Engineer: The binder covers a mostly helical surface of the target, where exposed hydrophobic side chains lie among acidic and other polar ones. The target is the Trk system potassium uptake protein TrkA from Cyanophyceae, and the design is a 93-residue minibinder.

Target sequence: MRVIIIGSDKLAYFLGRQFASKGYRLTIITPDEKQAVMLSRKVKGTIISGDGSNPAVLEDAGAYSADAILALTSQDQDNLVACQVAQQIYGVPRTVALVNDPENKEVFQKLGVSVAFSATEILGSLIEQEADEQDIRNLISIAHGEVTVTEITLQEDSPAVGQTPAELNLKGAAISCVVRSNQVLLPQNWSRLRAGDQIILVSESDQCAAAQRTIMGEEH

Starting binder: DIDEVIEFLIELDDIVFDYIFGKRDGVDDYKAFVKAIFKYLKILRELDRNGKFDDDDVDEFVKKLLEFIGEIDKDAADEVLEAYREFRRRRRR

Co-folded model of the target and the binder:
């Protein structure tokens, strides 16, 4: 699997090391020659100094045979252009972009970028949930928003305490994981739920509230 | 309707990409065009949130984009102008 990363910051370095450790054929394109020298000492792979949106640079990076490109610079226009060139000129099947201004995400998606994500939007949602001190935390929405993954921390008065996961009879939802004392309980070893257990719930998004009420009770 | 303007800007990007990347030096020009789209879209979204969004804002915005494109590639500007005329005809109804 051949991956091209465009960027020069800590994210590009971190991902470069992760992909190299998985045995991927890695090329990193960075605009700064000093940064390229530093990366070549720290990351196993090919390091190119240049503009990652430039067709000649992408071709030198092996864009014709690349399986994915990751455009991770601090400039949204650079990231979008790199993905457009990679996809439309070189036929790269998977384009991934960092979107620095969350309001630009829709344009990336409509122009066919395979995955566009905003760190600000993701971190902001997580920080808001932690600041609210909630026993229920929505971790992620998947399948175009049709499936929700939720973390629920059981309280002493939660109706689920004292029941097994099977006894809950959740509709449109399933317990995927129970964590107790910072250890994951395997499904075959699930026992009666206790206060302080963390439940990872996977639900149809329209069934999420009902499943939460079954687990935590109605709190008004 | 800001969603109609966004779809129009996507159409403009497709047109401009085709003309600019037929040229050997088009990368910097295309990045500048994309940056302009992001800048103007941010302004239009703010006007829409404040209830101040109207057709004169869109017309002024497109005129500035046409001037920018015309400095890069006159054939691209001509095709964008025709797309804009069609967009205006749709909005008059």
């Amino acid at each position: 699997m051949r991956v091209i990363i465009i960027g020069s910051d800590k994210l590009a370095y971190f991902l470069g090391r992760q992909f190299a450790s998985k045995g991927y054929r890695l090329t990193i394109i960075t605009p700064d020659e000093k940064q390229a020298v530093m990366l070549s000492r720290k990351v196993k792979g090919t390091i190119i100094s240049g503009d990652g949106s430039n067709p000649a640079v992408l071709e030198d990076a092996g864009a014709y045979s690349a399986d994915a490109i990751l455009a991770l610079t601090s400039q949204d226009q650079d990231n979008l252009v790199a993905c457009q060139v990679a996809q439309q000129i070189y036929g790269v099947p998977r384009t991934v972009a960092l979107v620095n201004d969350p309001e630009n995400k829709e344009v990336f998606q409509k122009l066919g970028v395979s995955v566009a994500f905003s760190a600000t939007e993701i971190l902001g949602s997580l920080i808001e949930q932690e600041a609210d001190e909630q026993d229920i935390r929505n971790l992620i929405s998947i399948a175009h928003g049709e499936v929700t993954v939720t973390e629920i921390t059981l309280q002493e008065d939660s109706p689920a305490v004292g029941q097994t996961p099977a006894e809950l009879n959740l509709k449109g939802a399933a317990i995927s994981c129970v964590v107790r004392s910072n250890q994951v309980l395997l499904p075959q070893n699930w026992s009666r739920l206790r206060a302080g257990d963390q439940i990872i719930l996977v639900s149809e998004s329209d069934q999420c509230a009902a499943a939460q009420r079954t687990i935590m009770g109605e709190e008004h | 309707d800001i969603d109609e303007v966004i779809e129009f800007l996507i159409e403009l990007d497709d047109i401009v990409f085709d003309y600019i990347f037929g040229k050997r030096d088009g990368v910097d020009d295309y990045k500048a065009f994309v940056k302009a789209i992001f800048k103007y879209l941010k302004i239009l979204r703010e006007l829409d949130r404040n209830g101040k969004f109207d057709d004169d804002d869109v017309d002024e915005f497109v005129k500035k984009l046409l001037e920018f494109i015309g400095e890069i590639d006159k054939d691209a500007a001509d095709e964008v102008l025709e797309a804009y005329r069609e967009f205006r005809r749709r909005r008059r109804r």

Analyst: Every structure and binding verdict here comes from computation, not measurement. Each round is compared with the template, the best design so far. Substituted residues always belong to the binder, and their contact partners to the target.

Engineer: We begin with Tyr30Arg, Lys31Arg and Arg45Ile in helix 2. Tyr30 rests on target Val81, Lys31 forms salt bridges with Asp51 and Asp78, and Arg45 pairs with Glu106. Is this version a better binder?

Analyst: No, it is predicted to be far poorer. It has no reliable modelled placement, so the contacts cannot show which substitution is responsible.

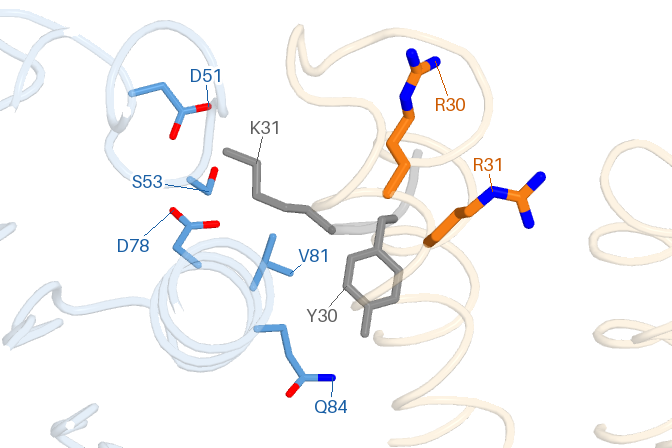
Lys31Arg and Tyr30Arg are overlaid on the template's pose, old side chains gray and new ones orange, with target Asp51, Asp78 and Val81 in blue. Here and below, any dashes link polar atoms that lie close in one sampled model; the text follows the consensus of the predictions, so the two can differ.

Engineer: Arg45 lies against target Glu103 as well as pairing with Glu106. Is Arg45Ala alone an improvement?

Analyst: No, a predicted regression. Alanine only grazes Glu103 and cannot form a salt bridge, suggesting that this acidic patch suits a long, positive side chain.

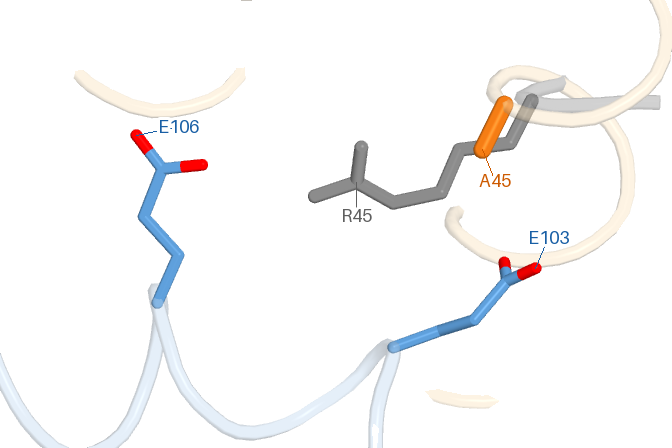
Arg45Ala is shown with target Glu103 and Glu106.

Engineer: Arg24Pro changes a loop residue with no lasting target contact. Should I prioritize it?

Analyst: There is no particular reason to, as predicted binding is about the same. Proline makes no stable contact either.

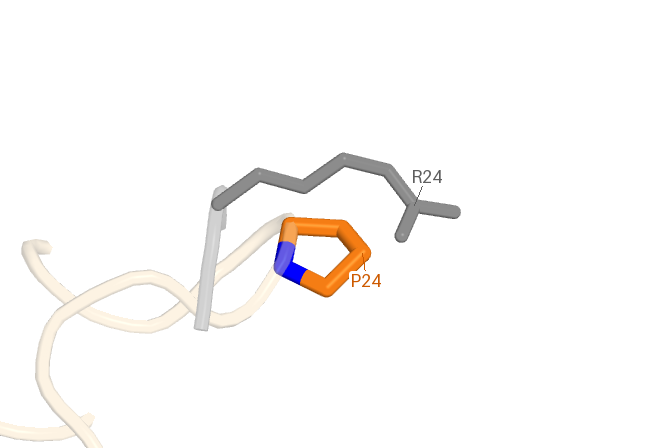
Arg24Pro is shown with no target residue nearby.

Engineer: Phe38, in helix 2, nestles among target Asp76, Gln77, Leu80, Asn104, Val107 and Phe108. Does Phe38Trp strengthen the hold?

Analyst: No, modelled binding gets much weaker. Tryptophan loses Asp76 and Gln77, and binder Ile10, Val34 and Lys35 lose contacts too, although Val34 gains target Leu80. The larger ring probably fits badly and disturbs the surrounding packing.

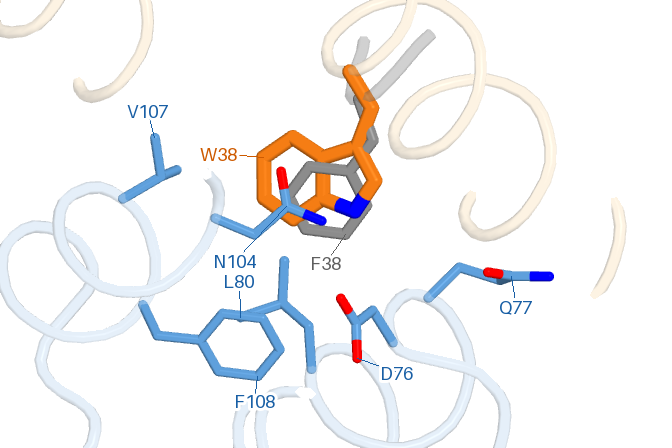
Phe38Trp is shown with target Asp76, Gln77, Leu80 and Phe108.

Engineer: Val27, early in helix 2, touches target Ser53, Asn54 and Pro55. Does Val27Trp make a better binder?

Analyst: No, the predictions put them on par. Tryptophan keeps only Pro55, so this position seems to accept bulk without profiting from it.

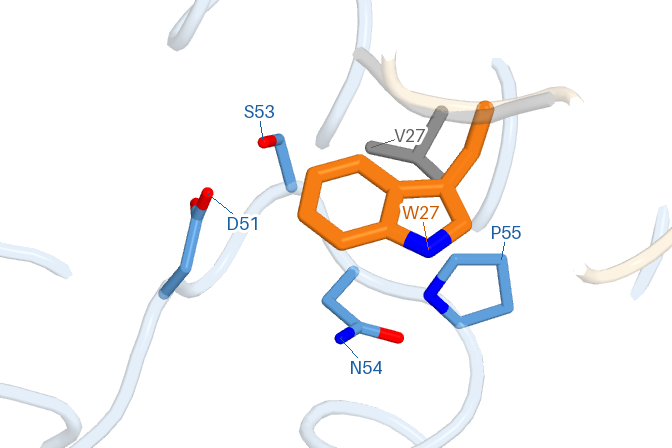
Val27Trp is shown with target Ser53, Asn54 and Pro55.

Engineer: Next come Ile10Trp, Phe21Val and Phe38His. Ile10 in helix 1 meets target Val107, Lys110 and Leu111, loop residue Phe21 covers Val85 and Ile89, and Phe38 fills the site by Phe108. Is that an improvement?

Analyst: No, a large predicted regression. No dependable binding pose emerges. Crowding at position 10 or lost hydrophobic packing at 21 and 38 could each contribute.

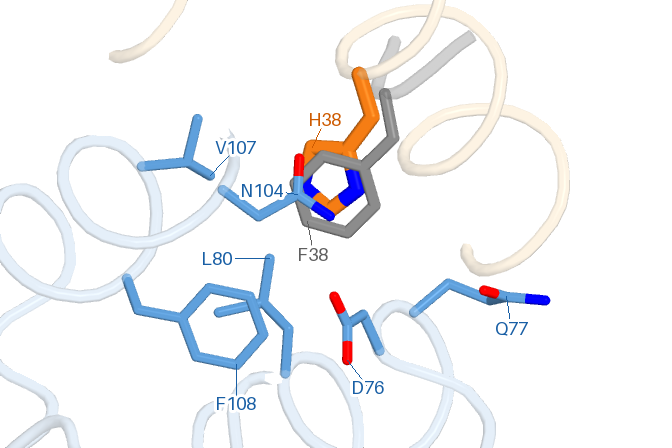
Phe38His is shown with target Leu80, Val107 and Phe108.

Engineer: Should I prioritize Glu7Tyr, Leu41Ile and Arg45Gln together? Glu7 in helix 1 pairs with target Lys110, while in helix 2 Leu41 brushes Val107 and Arg45 pairs with Glu106.

Analyst: No, deprioritize them, as predicted binding falls. Tyr7 has no steady partner, Ile41 still brushes Val107, and Gln45 just reaches Glu103. Losing the salt bridges is a plausible cause, consistent with Arg45Ala.

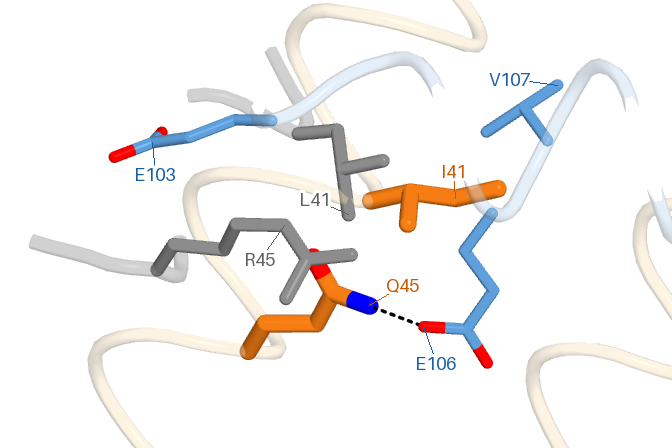
Arg45Gln and Leu41Ile are shown with target Glu103, Glu106 and Val107.

Engineer: Asp13, in helix 1, lies against target Leu111. Does Asp13Ile strengthen binding?

Analyst: Yes, predicted binding strengthens, and this becomes the template. Ile13 also meets Leu111, and binder Tyr30 gains contact with target Gln84. A hydrophobic side chain probably suits leucine better than a carboxylate, which is costly to pull out of water.

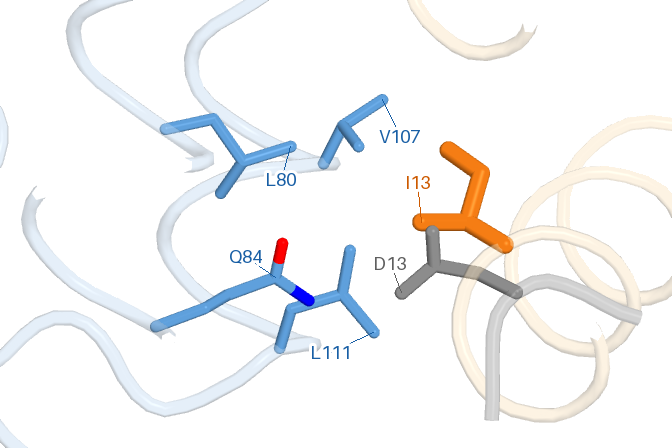
Asp13Ile is shown with target Leu80, Gln84, Val107 and Leu111.

Engineer: Lys31 bridges target Asp51 and Asp78, hydrogen-bonds to Ser53 and leans on Val81. Is the Lys31Tyr version better than the new template?

Analyst: No, it is expected to bind far more poorly. Tyrosine touches Gln77 and hydrogen-bonds to Asp78, but the salt bridges and the Ser53 bond disappear. The aspartates apparently need a positive charge between them.

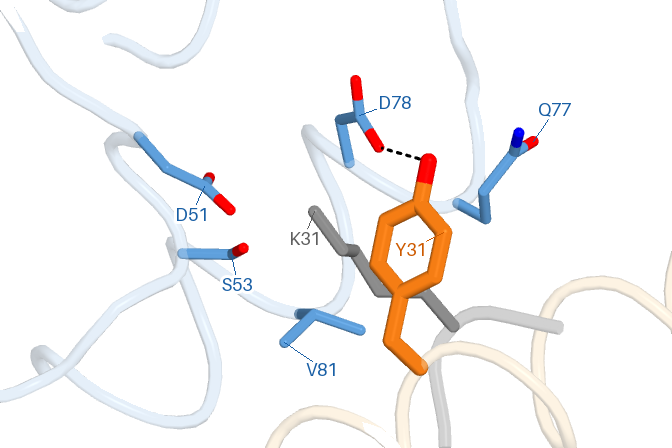
Lys31Tyr is shown with target Asp51, Ser53, Gln77 and Asp78.

Engineer: In this template, Val27 rests on target Ser53. Is Val27Tyr an improvement?

Analyst: No, computed binding is neither better nor worse. Tyrosine hydrogen-bonds to Asn54 and lies against Pro55, but these new contacts bring no evident benefit.

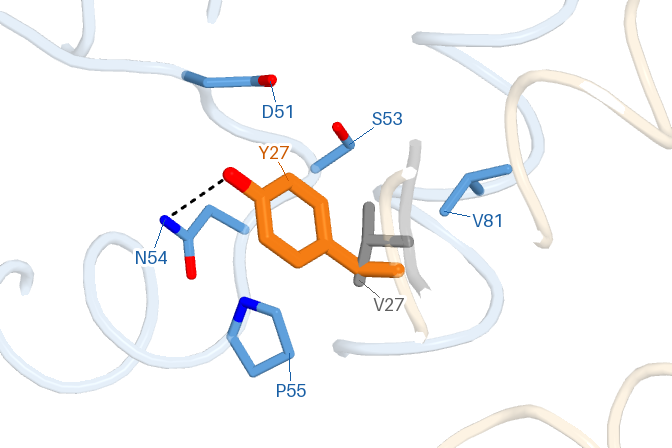
Val27Tyr is shown with target Ser53, Asn54 and Pro55.

Engineer: Along helix 1, Ile6 grazes target Glu106, Ile10 meets Val107, Lys110 and Leu111, and Phe17 covers Gln84, Val85 and Gln88. Does a design with Ile6Met, Ile10Phe and Phe17Leu deserve priority?

Analyst: No, expected binding falls. Met6 skims Glu106 and Val107, Phe10 keeps the same partners, and Leu17 scarcely reaches the glutamines. Binder Glu7 also loses its packing against target Lys110. Thinner contact at position 17 may matter, though this round does not isolate it.

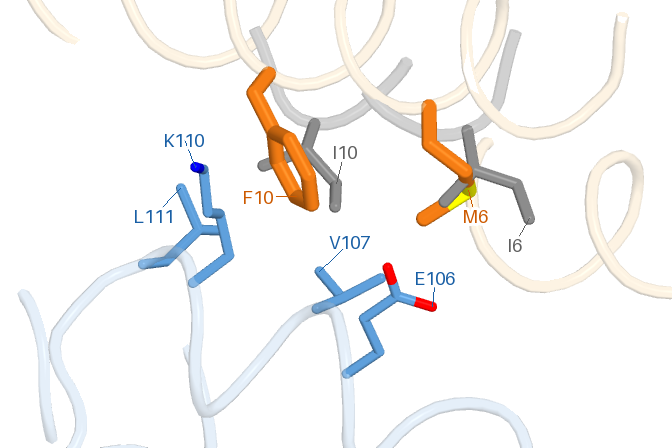
Ile10Phe and Ile6Met are shown with target Glu106, Val107, Lys110 and Leu111.

Engineer: Do Phe17Tyr, Val27Leu and Tyr30Met tighten the hold? Phe17 has those same partners, Val27 touches target Ser53, and Tyr30 rests on Val81 and hydrogen-bonds to Gln84.

Analyst: No, binding is predicted to weaken. Tyr17 keeps only Gln88, Leu27 meets Ser53 and Asn54, and Met30 makes glancing contact without the hydrogen bond. Since position 27 tolerates other substitutions, the changes at 17 and 30 are likelier causes.

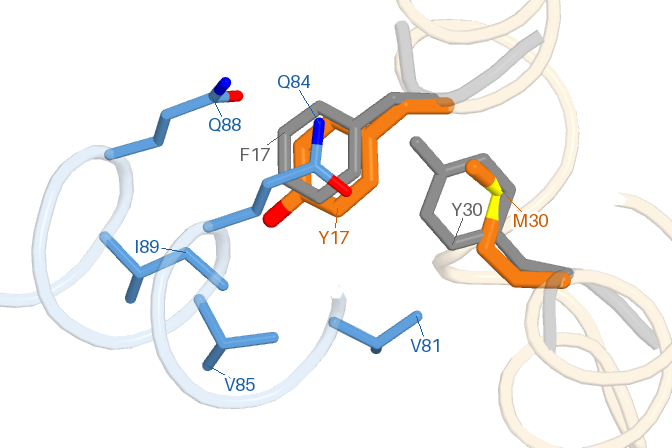
Phe17Tyr and Tyr30Met are shown with target Val81, Gln84, Val85 and Gln88.

Engineer: In helix 1, Asp3 has no steady partner, Glu7 pairs with target Lys110 but sits near the like-charged Glu106, and Asp14 grazes Leu111. Do Asp3Gln, Glu7Asp and Asp14Arg make a better binder?

Analyst: Yes, it is the better binder in the predictions, and all three join Ile13 in the template. Gln3 hydrogen-bonds to Glu106, and Asp7 keeps the salt bridge, still near Glu106. Arg14 lies on Leu111 and hydrogen-bonds to the Lys110 backbone. The new bonds and reduced negative charge may both help, but no single substitution can take the credit.

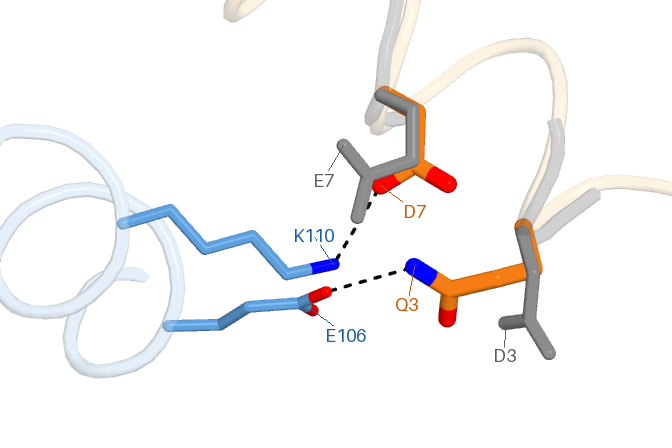
Glu7Asp and Asp3Gln are shown with target Glu106 and Lys110.

Engineer: Val27 now touches target Ser53 and Pro55. Is Val27Tyr an improvement on this template?

Analyst: No, predicted binding is again about level. Tyrosine keeps Pro55 and exchanges Ser53 for Val85, apparently an even trade.

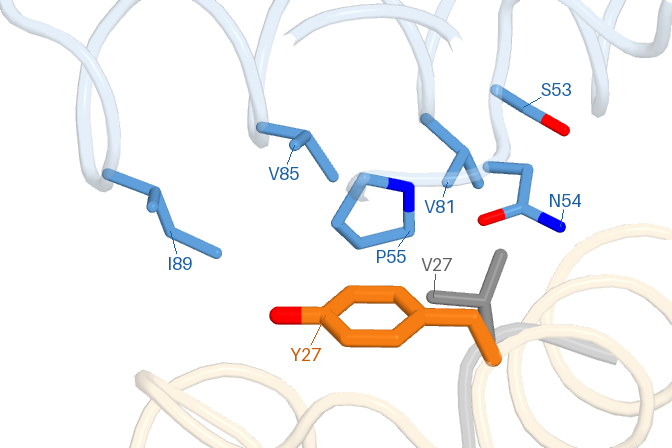
Val27Tyr is shown with target Ser53, Pro55 and Val85.

Engineer: Should I prioritize Val27Tyr combined with Ile10Val and Leu66Ile? Val27 sits as before, Ile10 meets target Val107, Lys110 and Leu111, and Leu66 in helix 3 has no stable target contact.

Analyst: There is no particular reason, as modelled binding is essentially unchanged. Val10 keeps the same partners, Tyr27 rests on Pro55, and Ile66 stays off the interface. The smaller valine seems sufficient at position 10.

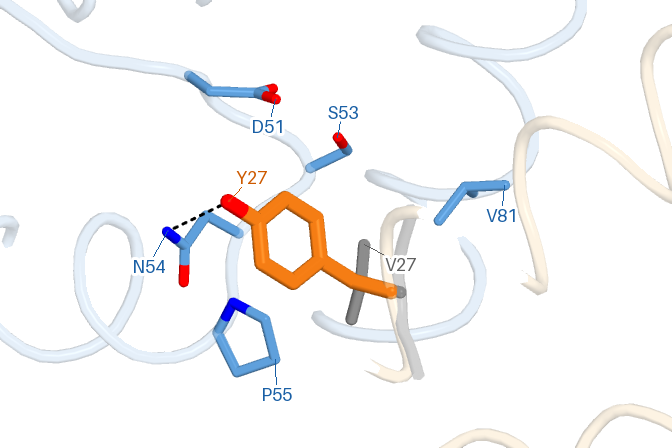
Val27Tyr is shown with target Ser53, Asn54, Pro55 and Val81.

Engineer: Asp7 pairs with target Lys110, Phe17 covers Gln84 and Gln88, and Lys42 in helix 2 just reaches Asp101. Do Asp7Ser, Phe17Ile and Lys42Glu strengthen binding?

Analyst: No, it is predicted to be much weaker. Ser7 only brushes Lys110, Ile17 keeps Gln84 alone, and Glu42 has no steady partner. Binder Gln3 also loses its bond to target Glu106. These losses probably add up, despite a new salt bridge from binder Arg45 to target Glu103.

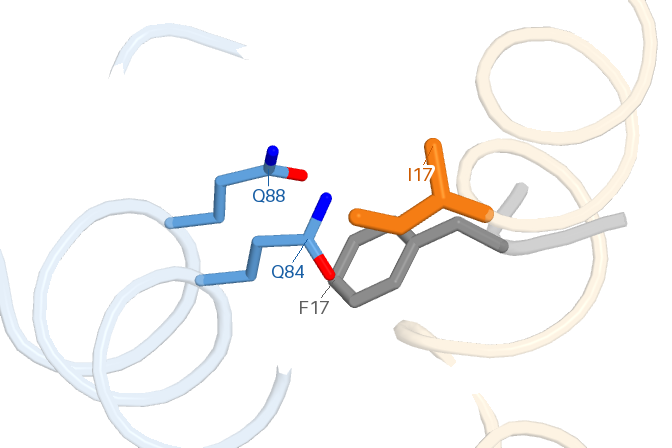
Phe17Ile is shown with target Gln84 and Gln88.

Engineer: Asp7Gln, Tyr30Gln and Phe38His alter the partner of target Lys110, the ring over Val81 and Gln84, and the ring beside Phe108. Is this version better?

Analyst: No, it is a far poorer binder by prediction. Its position on the target is too uncertain to assign contacts. Every variant replacing Phe38 fares badly, which casts suspicion on histidine without separating its effect from the others.

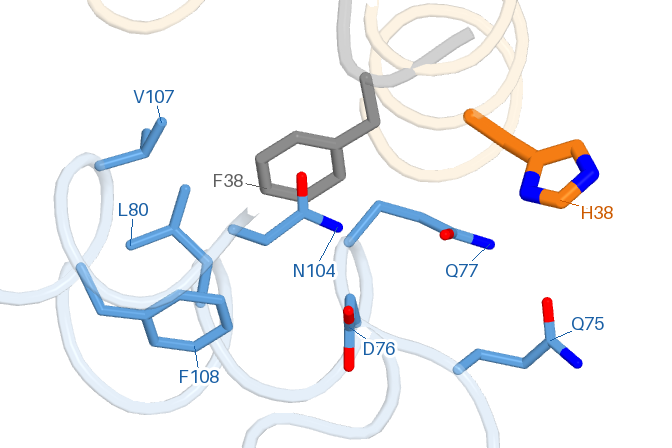
Phe38His is overlaid on the template's pose, with target Gln77, Leu80, Val107 and Phe108.

Engineer: Asp7 pairs with target Lys110, Phe17 covers Gln84 and Gln88, and Lys35 in helix 2 leans on Gln77. Are Asp7Arg, Phe17Ala and Lys35Ile an improvement?

Analyst: No, a large computed regression. Arg7 has no lasting contact, Ala17 hardly reaches the glutamines, and Ile35 keeps Gln77. The binder shifts, and its Gln3, Val27 and Lys31 lose contacts. Reversing the charge beside Lys110 and removing the ring are both plausible causes.

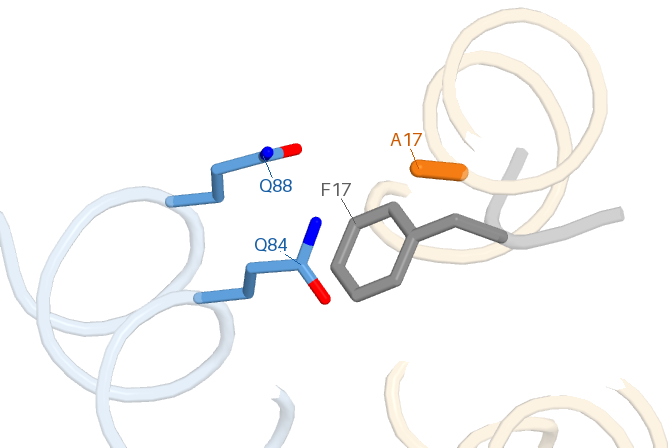
Phe17Ala is shown with target Gln84 and Gln88.

Engineer: Which design is best overall?

Analyst: The template carrying Asp3Gln, Glu7Asp, Asp13Ile and Asp14Arg. It is predicted to bind far better than the start, with a confidently modelled interface.

Final binder: DIQEVIDFLIELIRIVFDYIFGKRDGVDDYKAFVKAIFKYLKILRELDRNGKFDDDDVDEFVKKLLEFIGEIDKDAADEVLEAYREFRRRRRR

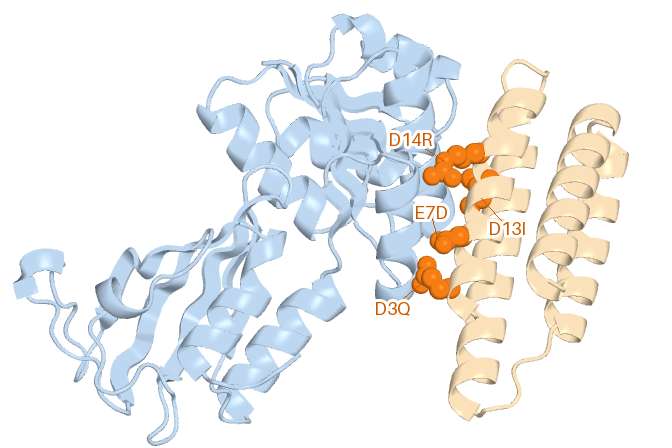
The final complex is shown with the target pale blue, the binder pale orange and the side chains that differ from the start as orange spheres.

Engineer: What does this target want from a binder?

Analyst: On binder helix 2, the predictions favor phenylalanine at 38 against target Val107 and Phe108, lysine at 31 between target Asp51 and Asp78, and arginine at 45 beside target Glu103 and Glu106. On helix 1, they favor hydrophobic isoleucine at 13 against target Leu111. Single substitutions support each of these.

Combined substitutions give less certain support for isoleucine or valine at binder position 10, phenylalanine at 17, tyrosine at 30, an acid at 7 facing target Lys110, and hydrogen-bond donors at 3 and 14. Positions 24 and 27 tolerate the replacements tried, with no predicted gain. The predictions argue against a larger or more polar ring at 38, removing the positive charge at 31 or 45, and combinations that shrink 17 or give up the acid at 7.